# A minibinder against cytochrome c oxidase assembly factor 6

The binder covered one face of a long helix in cytochrome c oxidase assembly factor 6. This surface was aromatic at one end, charged and polar in the middle, and lined with leucine and methionine at the other end. All structures and effects described here came from computation, and none was measured in an experiment.

Target sequence: MGLLSSLGLSSPAPAPPKTTAPDRTTRAKCWESRDLFFTCLDNNQILDSIKDANLAGKKCGSQLKAFERDCASSWVEYFKKRRVQEHKKAQLLAQMEAEGGQQLTAISSEPVSK

Starting binder sequence: DNSILLNFLKTVLEAISDFMKDGILSSKSYPEIKKLYEELQRMLKNGDPDPEKVIKIFDKFEDIIENPD

In silico complex, binder last:
């Protein structure tokens, strides 16, 4: 079922508490473990570790456990999603550049040929 | 072809919605995030999304989330 019926109920999300940024040491450790996990994903050609959780766990399980230990779970989820979103942003930017580059190419000249 | 744009817009919209529901945003950040969410919803509803604006909204969302102080 395409469940778009999660309709905009005015469900009362509680007012969010003040977020406290982790201190510098805690952030450094979380970001370090995140980067090691994402490097492992890169080495195994895994983009989306949420959709491919079984493969990510098999190939990068130890790095994933360190990431989950060193970061709050909300940050772990955020960074996993951000990785995919940054990839999609890069695809969009590449499309925009190609369209703008097509415009610039039409102004400057034809492709080089022999 | 705007399928890449619509895909990106929808994923950003979902990410922002999830953060609003999870209640981890500060009382200062929540109104800013809600404004970004509403702007994305308007773009999707109107069927005329501006890719530069969608990218700016995503970048601002990341900035707010990663710099909560």
């Amino acid at each position: 079922m395409g469940l778009l019926s999660s309709l905009g109920l005015s469900s009362p999300a509680p007012a969010p508490p003040k977020t406290t940024a982790p201190d510098r040491t805690t952030r450094a450790k979380c970001w370090e473990s995140r980067d090691l996990f994402f490097t492992c994903l890169d080495n195994n050609q895994i983009l989306d570790s949420i959709k491919d959780a079984n493969l990510a766990g098999k190939k990068c399980g130890s790095q994933l456990k360190a990431f989950e230990r060193d970061c709050a779970s909300s940050w772990v989820e955020y960074f996993k999603k951000r990785r995919v979103q940054e990839h999609k942003k890069a695809q969009l930017l590449a499309q925009m550049e190609a369209e703008g580059g097509q415009q610039l190419t039409a102004i400057s000249s034809e492709p080089v040929s022999k | 072809d705007n399928s890449i744009l619509l895909n990106f817009l929808k994923t950003v919209l979902e990410a922002i919605s999830d953060f609003m529901k999870d209640g981890i945003l500060s009382s200062k950040s929540y109104p800013e995030i809600k404004k970004l969410y509403e702007e994305l919803q308007r773009m999707l509803k109107n069927g005329d999304p501006d890719p530069e604006k969608v990218i700016k909204i995503f970048d601002k969302f990341e900035d707010i989330i990663e710099n909560p102080d």

The 69-residue binder met this surface with helices 1 and 3. Each design was made from the template, the best sequence up to that point, and compared with it.

## Helix 3 and the binder's tail

Design 1 combined F19M and E62T. Binder F19, in helix 1, lay against target Y78, while E62, in helix 3, touched target R82 close to the like-charged target E86. The predicted effect was positive, and both substitutions entered the template. M19 and T62 kept the contacts with target Y78 and R82, and binder D69 gained a salt bridge to target R24. Relief of charge repulsion was a plausible cause, although neither substitution was tested alone.

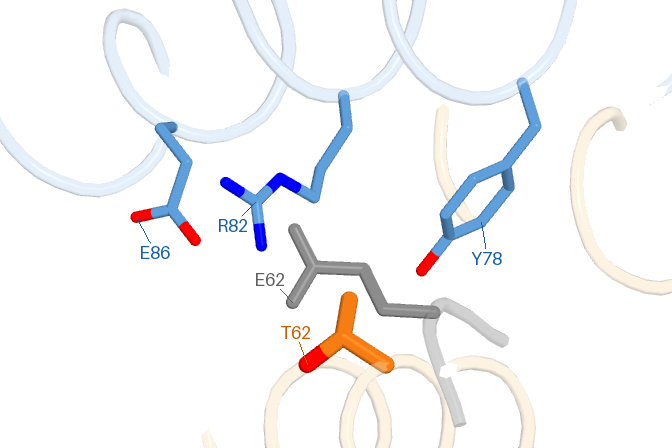
E62T beside target Y78, R82 and E86, with the old side chain gray, the new one orange and target residues blue. Here and below, any dashes link polar atoms that lie close in one sampled model; some don't hold up in repeat predictions, and the text doesn't count them.

Design 2 paired E52D in helix 3 with D69N at the C terminus. E52 had touched target M96, and D69 had paired with target R24. The design scored level with the template and was not kept. D52 hardly reached target M96 and N69 had no lasting partner, suggesting that neither original contact contributed much.

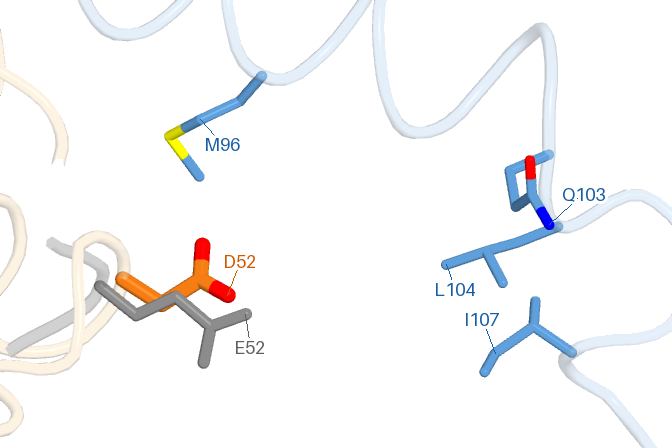
E52D near target M96, Q103, L104 and I107.

## Helix 1 and the rim of the site

Design 3 introduced L6R and F8H in helix 1. L6 had no regular partner, whereas F8 sat among target Q85, K88, K89 and L92. The pair was computed to be strongly unfavorable. The binder shifted, R6 found no stable contact, and H8 retained only target Q85, with a hydrogen bond. A polar ring probably suited the target's leucine and the hydrocarbon stems of its lysines poorly, though L6R may also have contributed.

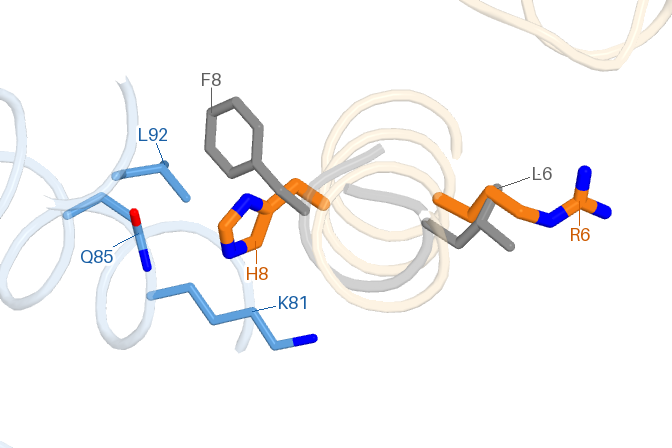
F8H and L6R with target K81, Q85 and L92, the old binder overlaid on the new pose.

Design 4 carried K21G in helix 1 and I24L in the following loop. K21 made no consistent contact, and I24 only grazed target T19, T20 and S74. The predicted effect was neutral, so the template stood. L24 settled against target S74 and W75 without evident benefit, and G21 remained unengaged.

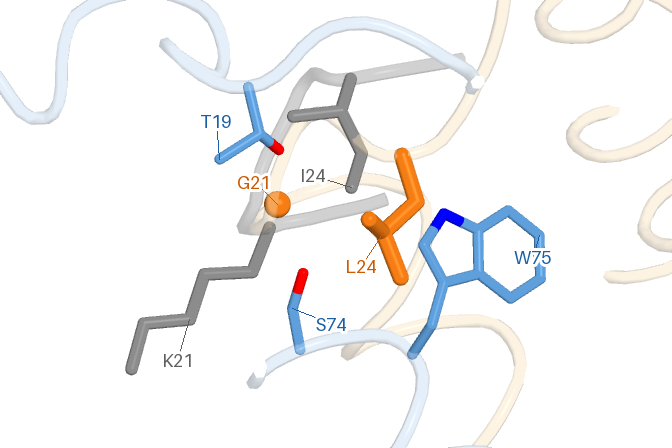
I24L and K21G with target T19, S74 and W75, the old binder overlaid on the new pose.

Design 5 joined K21G, at the same noncontacting position, to E52L, where glutamate had rested on target M96. It scored about even with the template and was set aside. L52 also touched target M96, but binder I55 lost that contact and binder D59 approached the like-charged target E86. One hydrophobic contact may simply have replaced another.

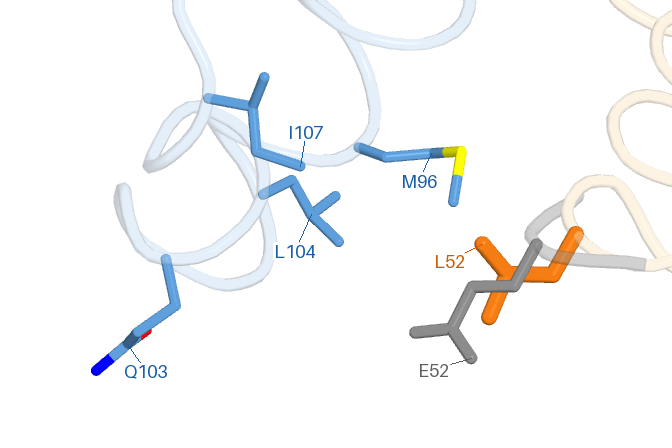
E52L near target M96, Q103, L104 and I107.

Design 6 combined N2G, at an N-terminal loop position with no steady partner, and F8W, at the site formed by target Q85, K88, K89 and L92. It scored far below the template. W8 hydrogen-bonded to target Q85 and kept the other neighbors, but binder I55 lost target M96 and binder E66 lost target W31. The larger ring may have disturbed the seating of helix 3, although the effect of N2G was not separated.

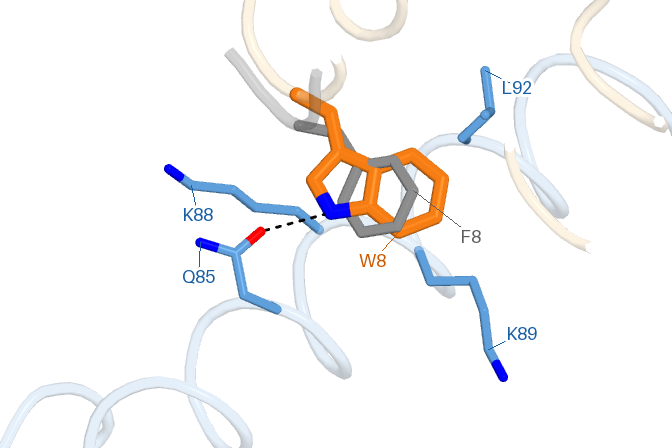
F8W among target Q85, K88, K89 and L92.

In design 7, F8N changed the same phenylalanine, and L44Y changed a helix 2 residue outside the interface. The predicted effect was strongly negative. The binder could not be placed reliably, so no new contacts could be assigned. Either lost nonpolar surface at position 8 or a disturbed fold around position 44 could have been responsible.

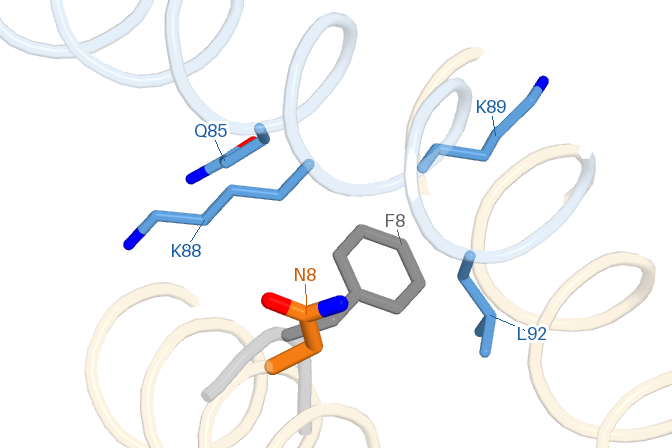
F8N overlaid on the earlier pose, with target Q85, K88, K89 and L92.

## Along helix 3 and across to helix 1

Design 8 made F58M and E66R in helix 3. F58 had lain across target Q85, E86 and K89. E66 had touched target W31 and F79, hydrogen-bonded to target Y78 and formed a salt bridge with target R82. The result was computed to be highly unfavorable, and no trustworthy binding geometry emerged. A long cation beside target R82 was a likely liability, but the loss of the F58 ring could also have mattered.

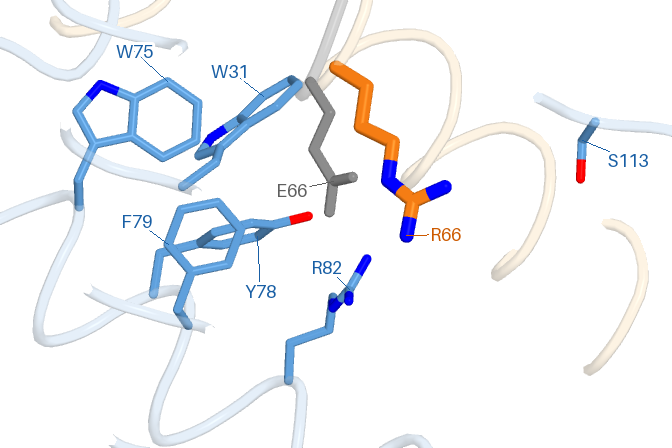
E66R overlaid on the earlier pose, with target W31, W75, Y78, F79 and R82.

Design 9 introduced I65T and D69T. I65 had nestled against target W75 and Y78, and D69 had paired with target R24. The computed outcome was essentially unchanged, and the template remained. T65 kept both aromatic neighbors and hydrogen-bonded to target Y78, while T69 disengaged. Binder E66 exchanged target Y78 and F79 for polar bonds to target W31 and R34, so gains may have balanced losses.

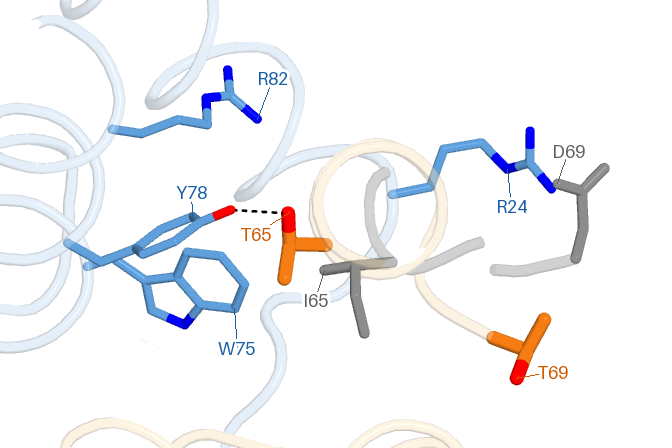
I65T and D69T with target R24, W75, Y78 and R82.

Design 10 paired F8Y with P51M. F8 had contacted target Q85, K88, K89 and L92, and P51, early in helix 3, had met target L92 and M96. This design fell far below the template. In a shifted pose, Y8 only brushed target R82 and Q85, M51 had no stable partner, and binder D18 lost its salt bridge to target K81. The added hydroxyl may have fitted the site poorly, though removal of the proline confounded that reading.

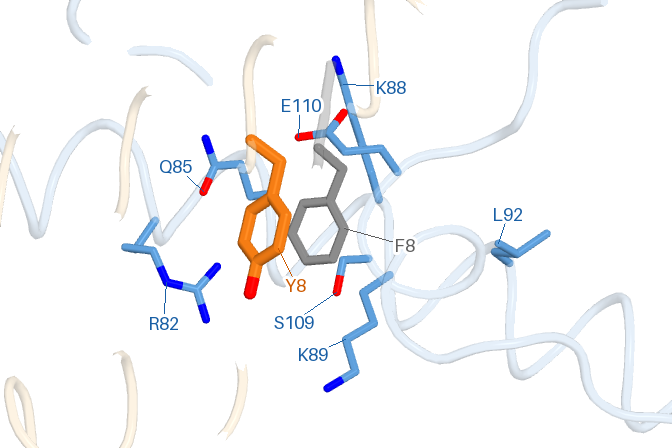
F8Y with target R82, Q85, K88, K89 and L92.

Design 11 combined D48S, at a loop position off the interface, with P51D, where proline had touched target L92 and M96. The predicted effect was negative. D51 kept only target M96, and new contacts from binder M20 and Y30 around target P14 did not compensate. A carboxylate probably made a poor neighbor for the hydrophobic end of the target helix.

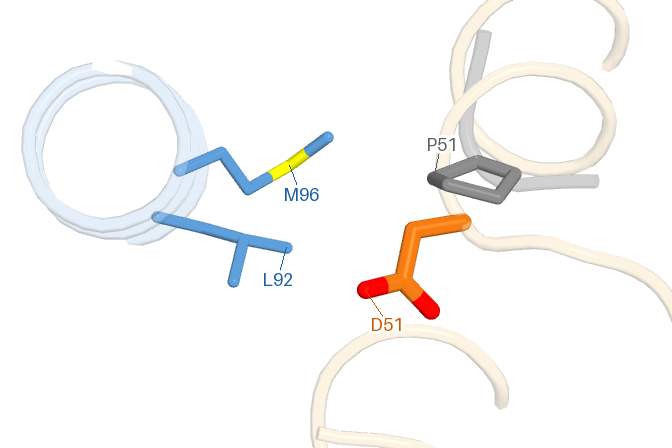
P51D beside target L92 and M96.

Design 12 carried K21S and T62V. K21 had no persistent contact, and T62 leaned on target R82. It scored on a par with the template and was not adopted. V62 made the same contact as the similarly shaped threonine, implying that the hydroxyl was dispensable.

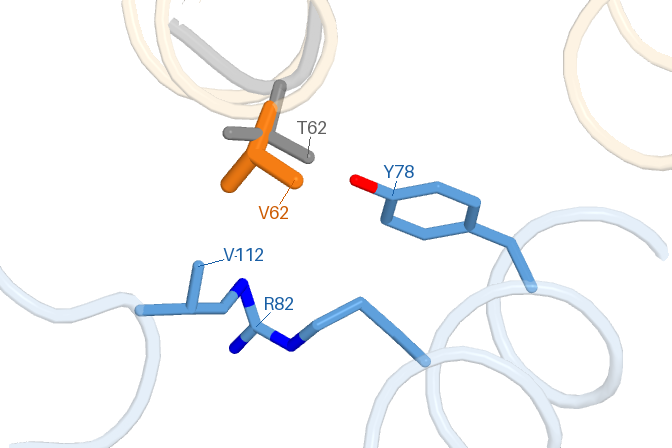
T62V near target Y78, R82 and V112.

## The surface around target Y78 and Q85

Design 13 made V12T and D18M in helix 1. V12 had no regular partner, while D18 formed a salt bridge with target K81. The pair was computed to be favorable, and this design became the template. M18 lay along target E77, Y78 and K81. Binder T12, T11 and the F8 backbone all gained hydrogen bonds to target Q85, and binder D22 gained one to target S74. Broader packing and the new polar network together appeared to outweigh the lost ion pair.

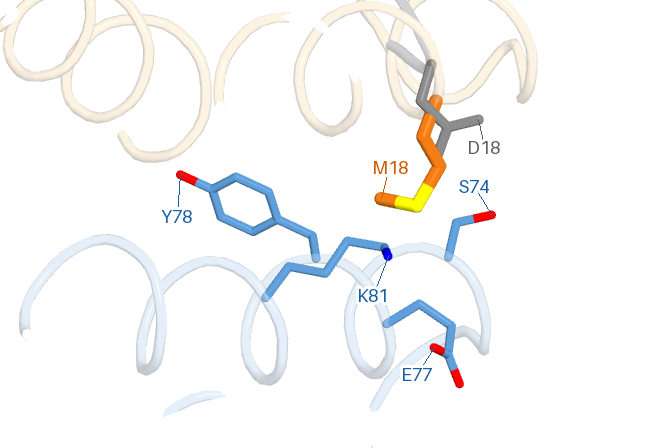
D18M with target S74, E77, Y78 and K81.

Design 14 introduced I24Y and F61Y. In the new template, loop residue I24 touched target S74 and W75, and F61 in helix 3 touched target Y78. The predicted effect was negligible, and neither was retained. Y24 only skimmed target T20, A21 and A72, while Y61 kept its partner. Binder M19 gained target W75 as binder F8 lost target L92, possibly an even trade.

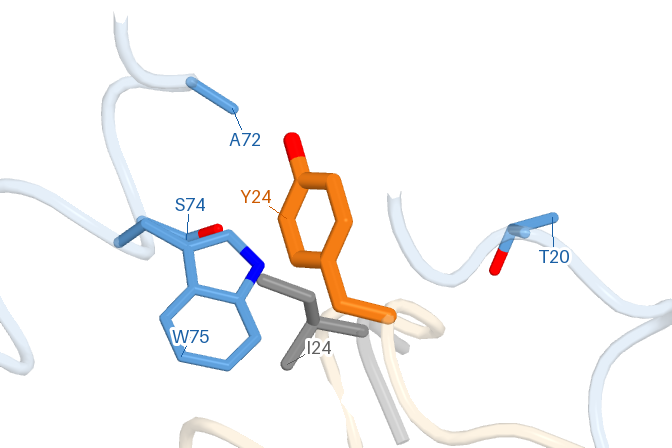
I24Y near target T20, A72, S74 and W75.

Design 15 combined N7E in helix 1 with E66W. N7 had hydrogen-bonded to target K88, and E66 had sat among target W31, Y78, F79 and R82. It scored far below the template. E7 formed a salt bridge with target K88, while W66 contacted target R34, F79 and R82 without the former polar bonds. Excess bulk at position 66 was a plausible cause, consistent with the arginine variant, but neither was tested in isolation.

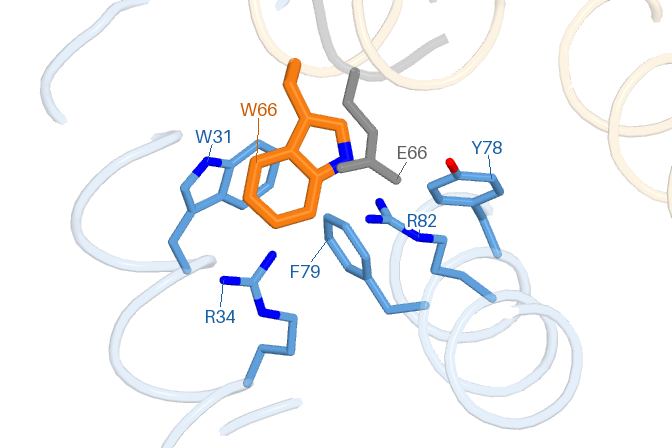
E66W among target W31, R34, Y78, F79 and R82.

Design 16 paired F8L with T11D. F8 had occupied its site among target Q85, K88, K89 and L92, and T11 had hydrogen-bonded to target Q85. The outcome was computed to be neutral, leaving the template in place. L8 touched target Q85 and K89, and D11 formed a salt bridge with target K88, while binder N7, T12 and D22 lost hydrogen bonds. Position 8 thus seemed to need nonpolar character more than a ring, although the new ion pair may have masked a cost.

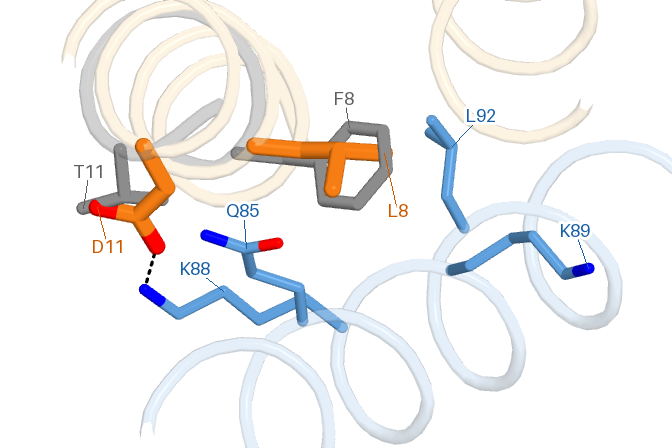
F8L and T11D with target Q85, K88, K89 and L92, the old binder overlaid on the new pose.

Design 17 carried I4Q and E66A. I4, in helix 1, had rested on target Q91 and L92, and E66 had bonded to target Y78 and R82. It scored level with the template and was not carried forward. Q4 scarcely reached target Q91 and Q95, and A66 touched only target K114. The salt bridge from E66 therefore appeared dispensable, pointing to the large replacements or their companion substitutions as the source of the earlier penalties.

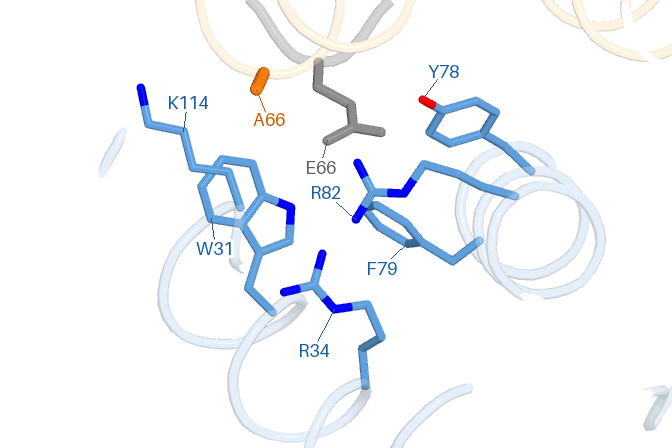
E66A with target W31, Y78, F79, R82 and K114.

Design 18 made T11E and A15M in helix 1. T11 had hydrogen-bonded to target Q85, and A15 had no lasting contact. The predicted effect was positive, and both substitutions were kept. E11 formed a salt bridge with target K88, which lost its hydrogen bond to binder N7. M15 reached target Y78, K81, R82 and Q85, and binder M19 added target W75. Methionine probably filled space that alanine had left open, though its share could not be separated from that of the new charge pair.

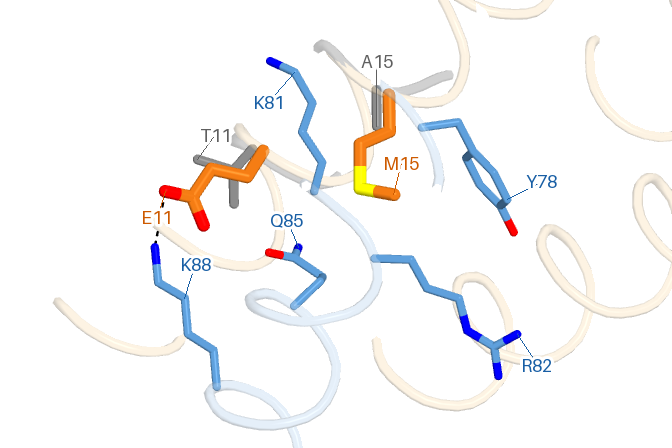
A15M and T11E with target Y78, K81, R82, Q85 and K88.

## The whole interface

Design 18 was the best overall. With T11E, V12T, A15M, D18M, F19M and E62T, it scored far above the starting binder, and its interface was predicted with confidence.

Final binder sequence: DNSILLNFLKETLEMISMMMKDGILSSKSYPEIKKLYEELQRMLKNGDPDPEKVIKIFDKFTDIIENPD

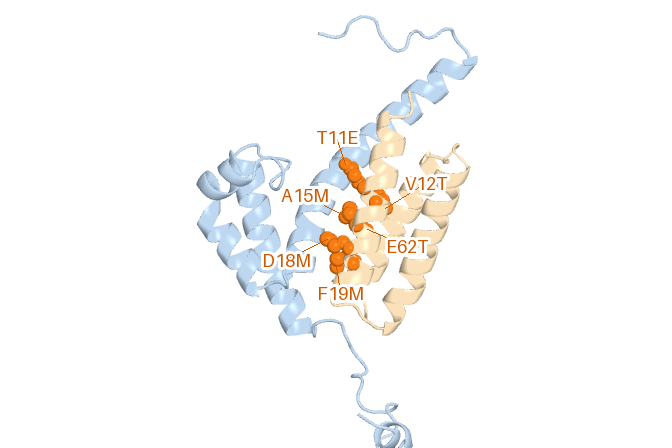
The final complex, with the target pale blue, the binder pale orange and side chains that differ from the start as orange spheres.

The predictions favored flexible nonpolar side chains at binder positions 15, 18 and 19, covering target W75, Y78 and the stems of nearby charged residues. Alongside these, they favored a hydrogen-bonding side chain at 12 for target Q85, an acid at 11 for target K88, and a small uncharged residue at 62 near target E86. Position 8 was best kept as phenylalanine, with leucine tolerated in the company of D11. On helix 3, P51, I55, F58, F61 and I65 supplied hydrophobic contacts and D59 paired with target K89, though I55 and D59 were never varied. Positions 21, 24, 52 and 69 were largely indifferent to the substitutions tried.

The predictions disfavored designs with polar or larger side chains at position 8, an acid at 51, or a bulky residue at 66, where glutamate or alanine served. Because every design changed two residues, these preferences remained inferences from paired substitutions.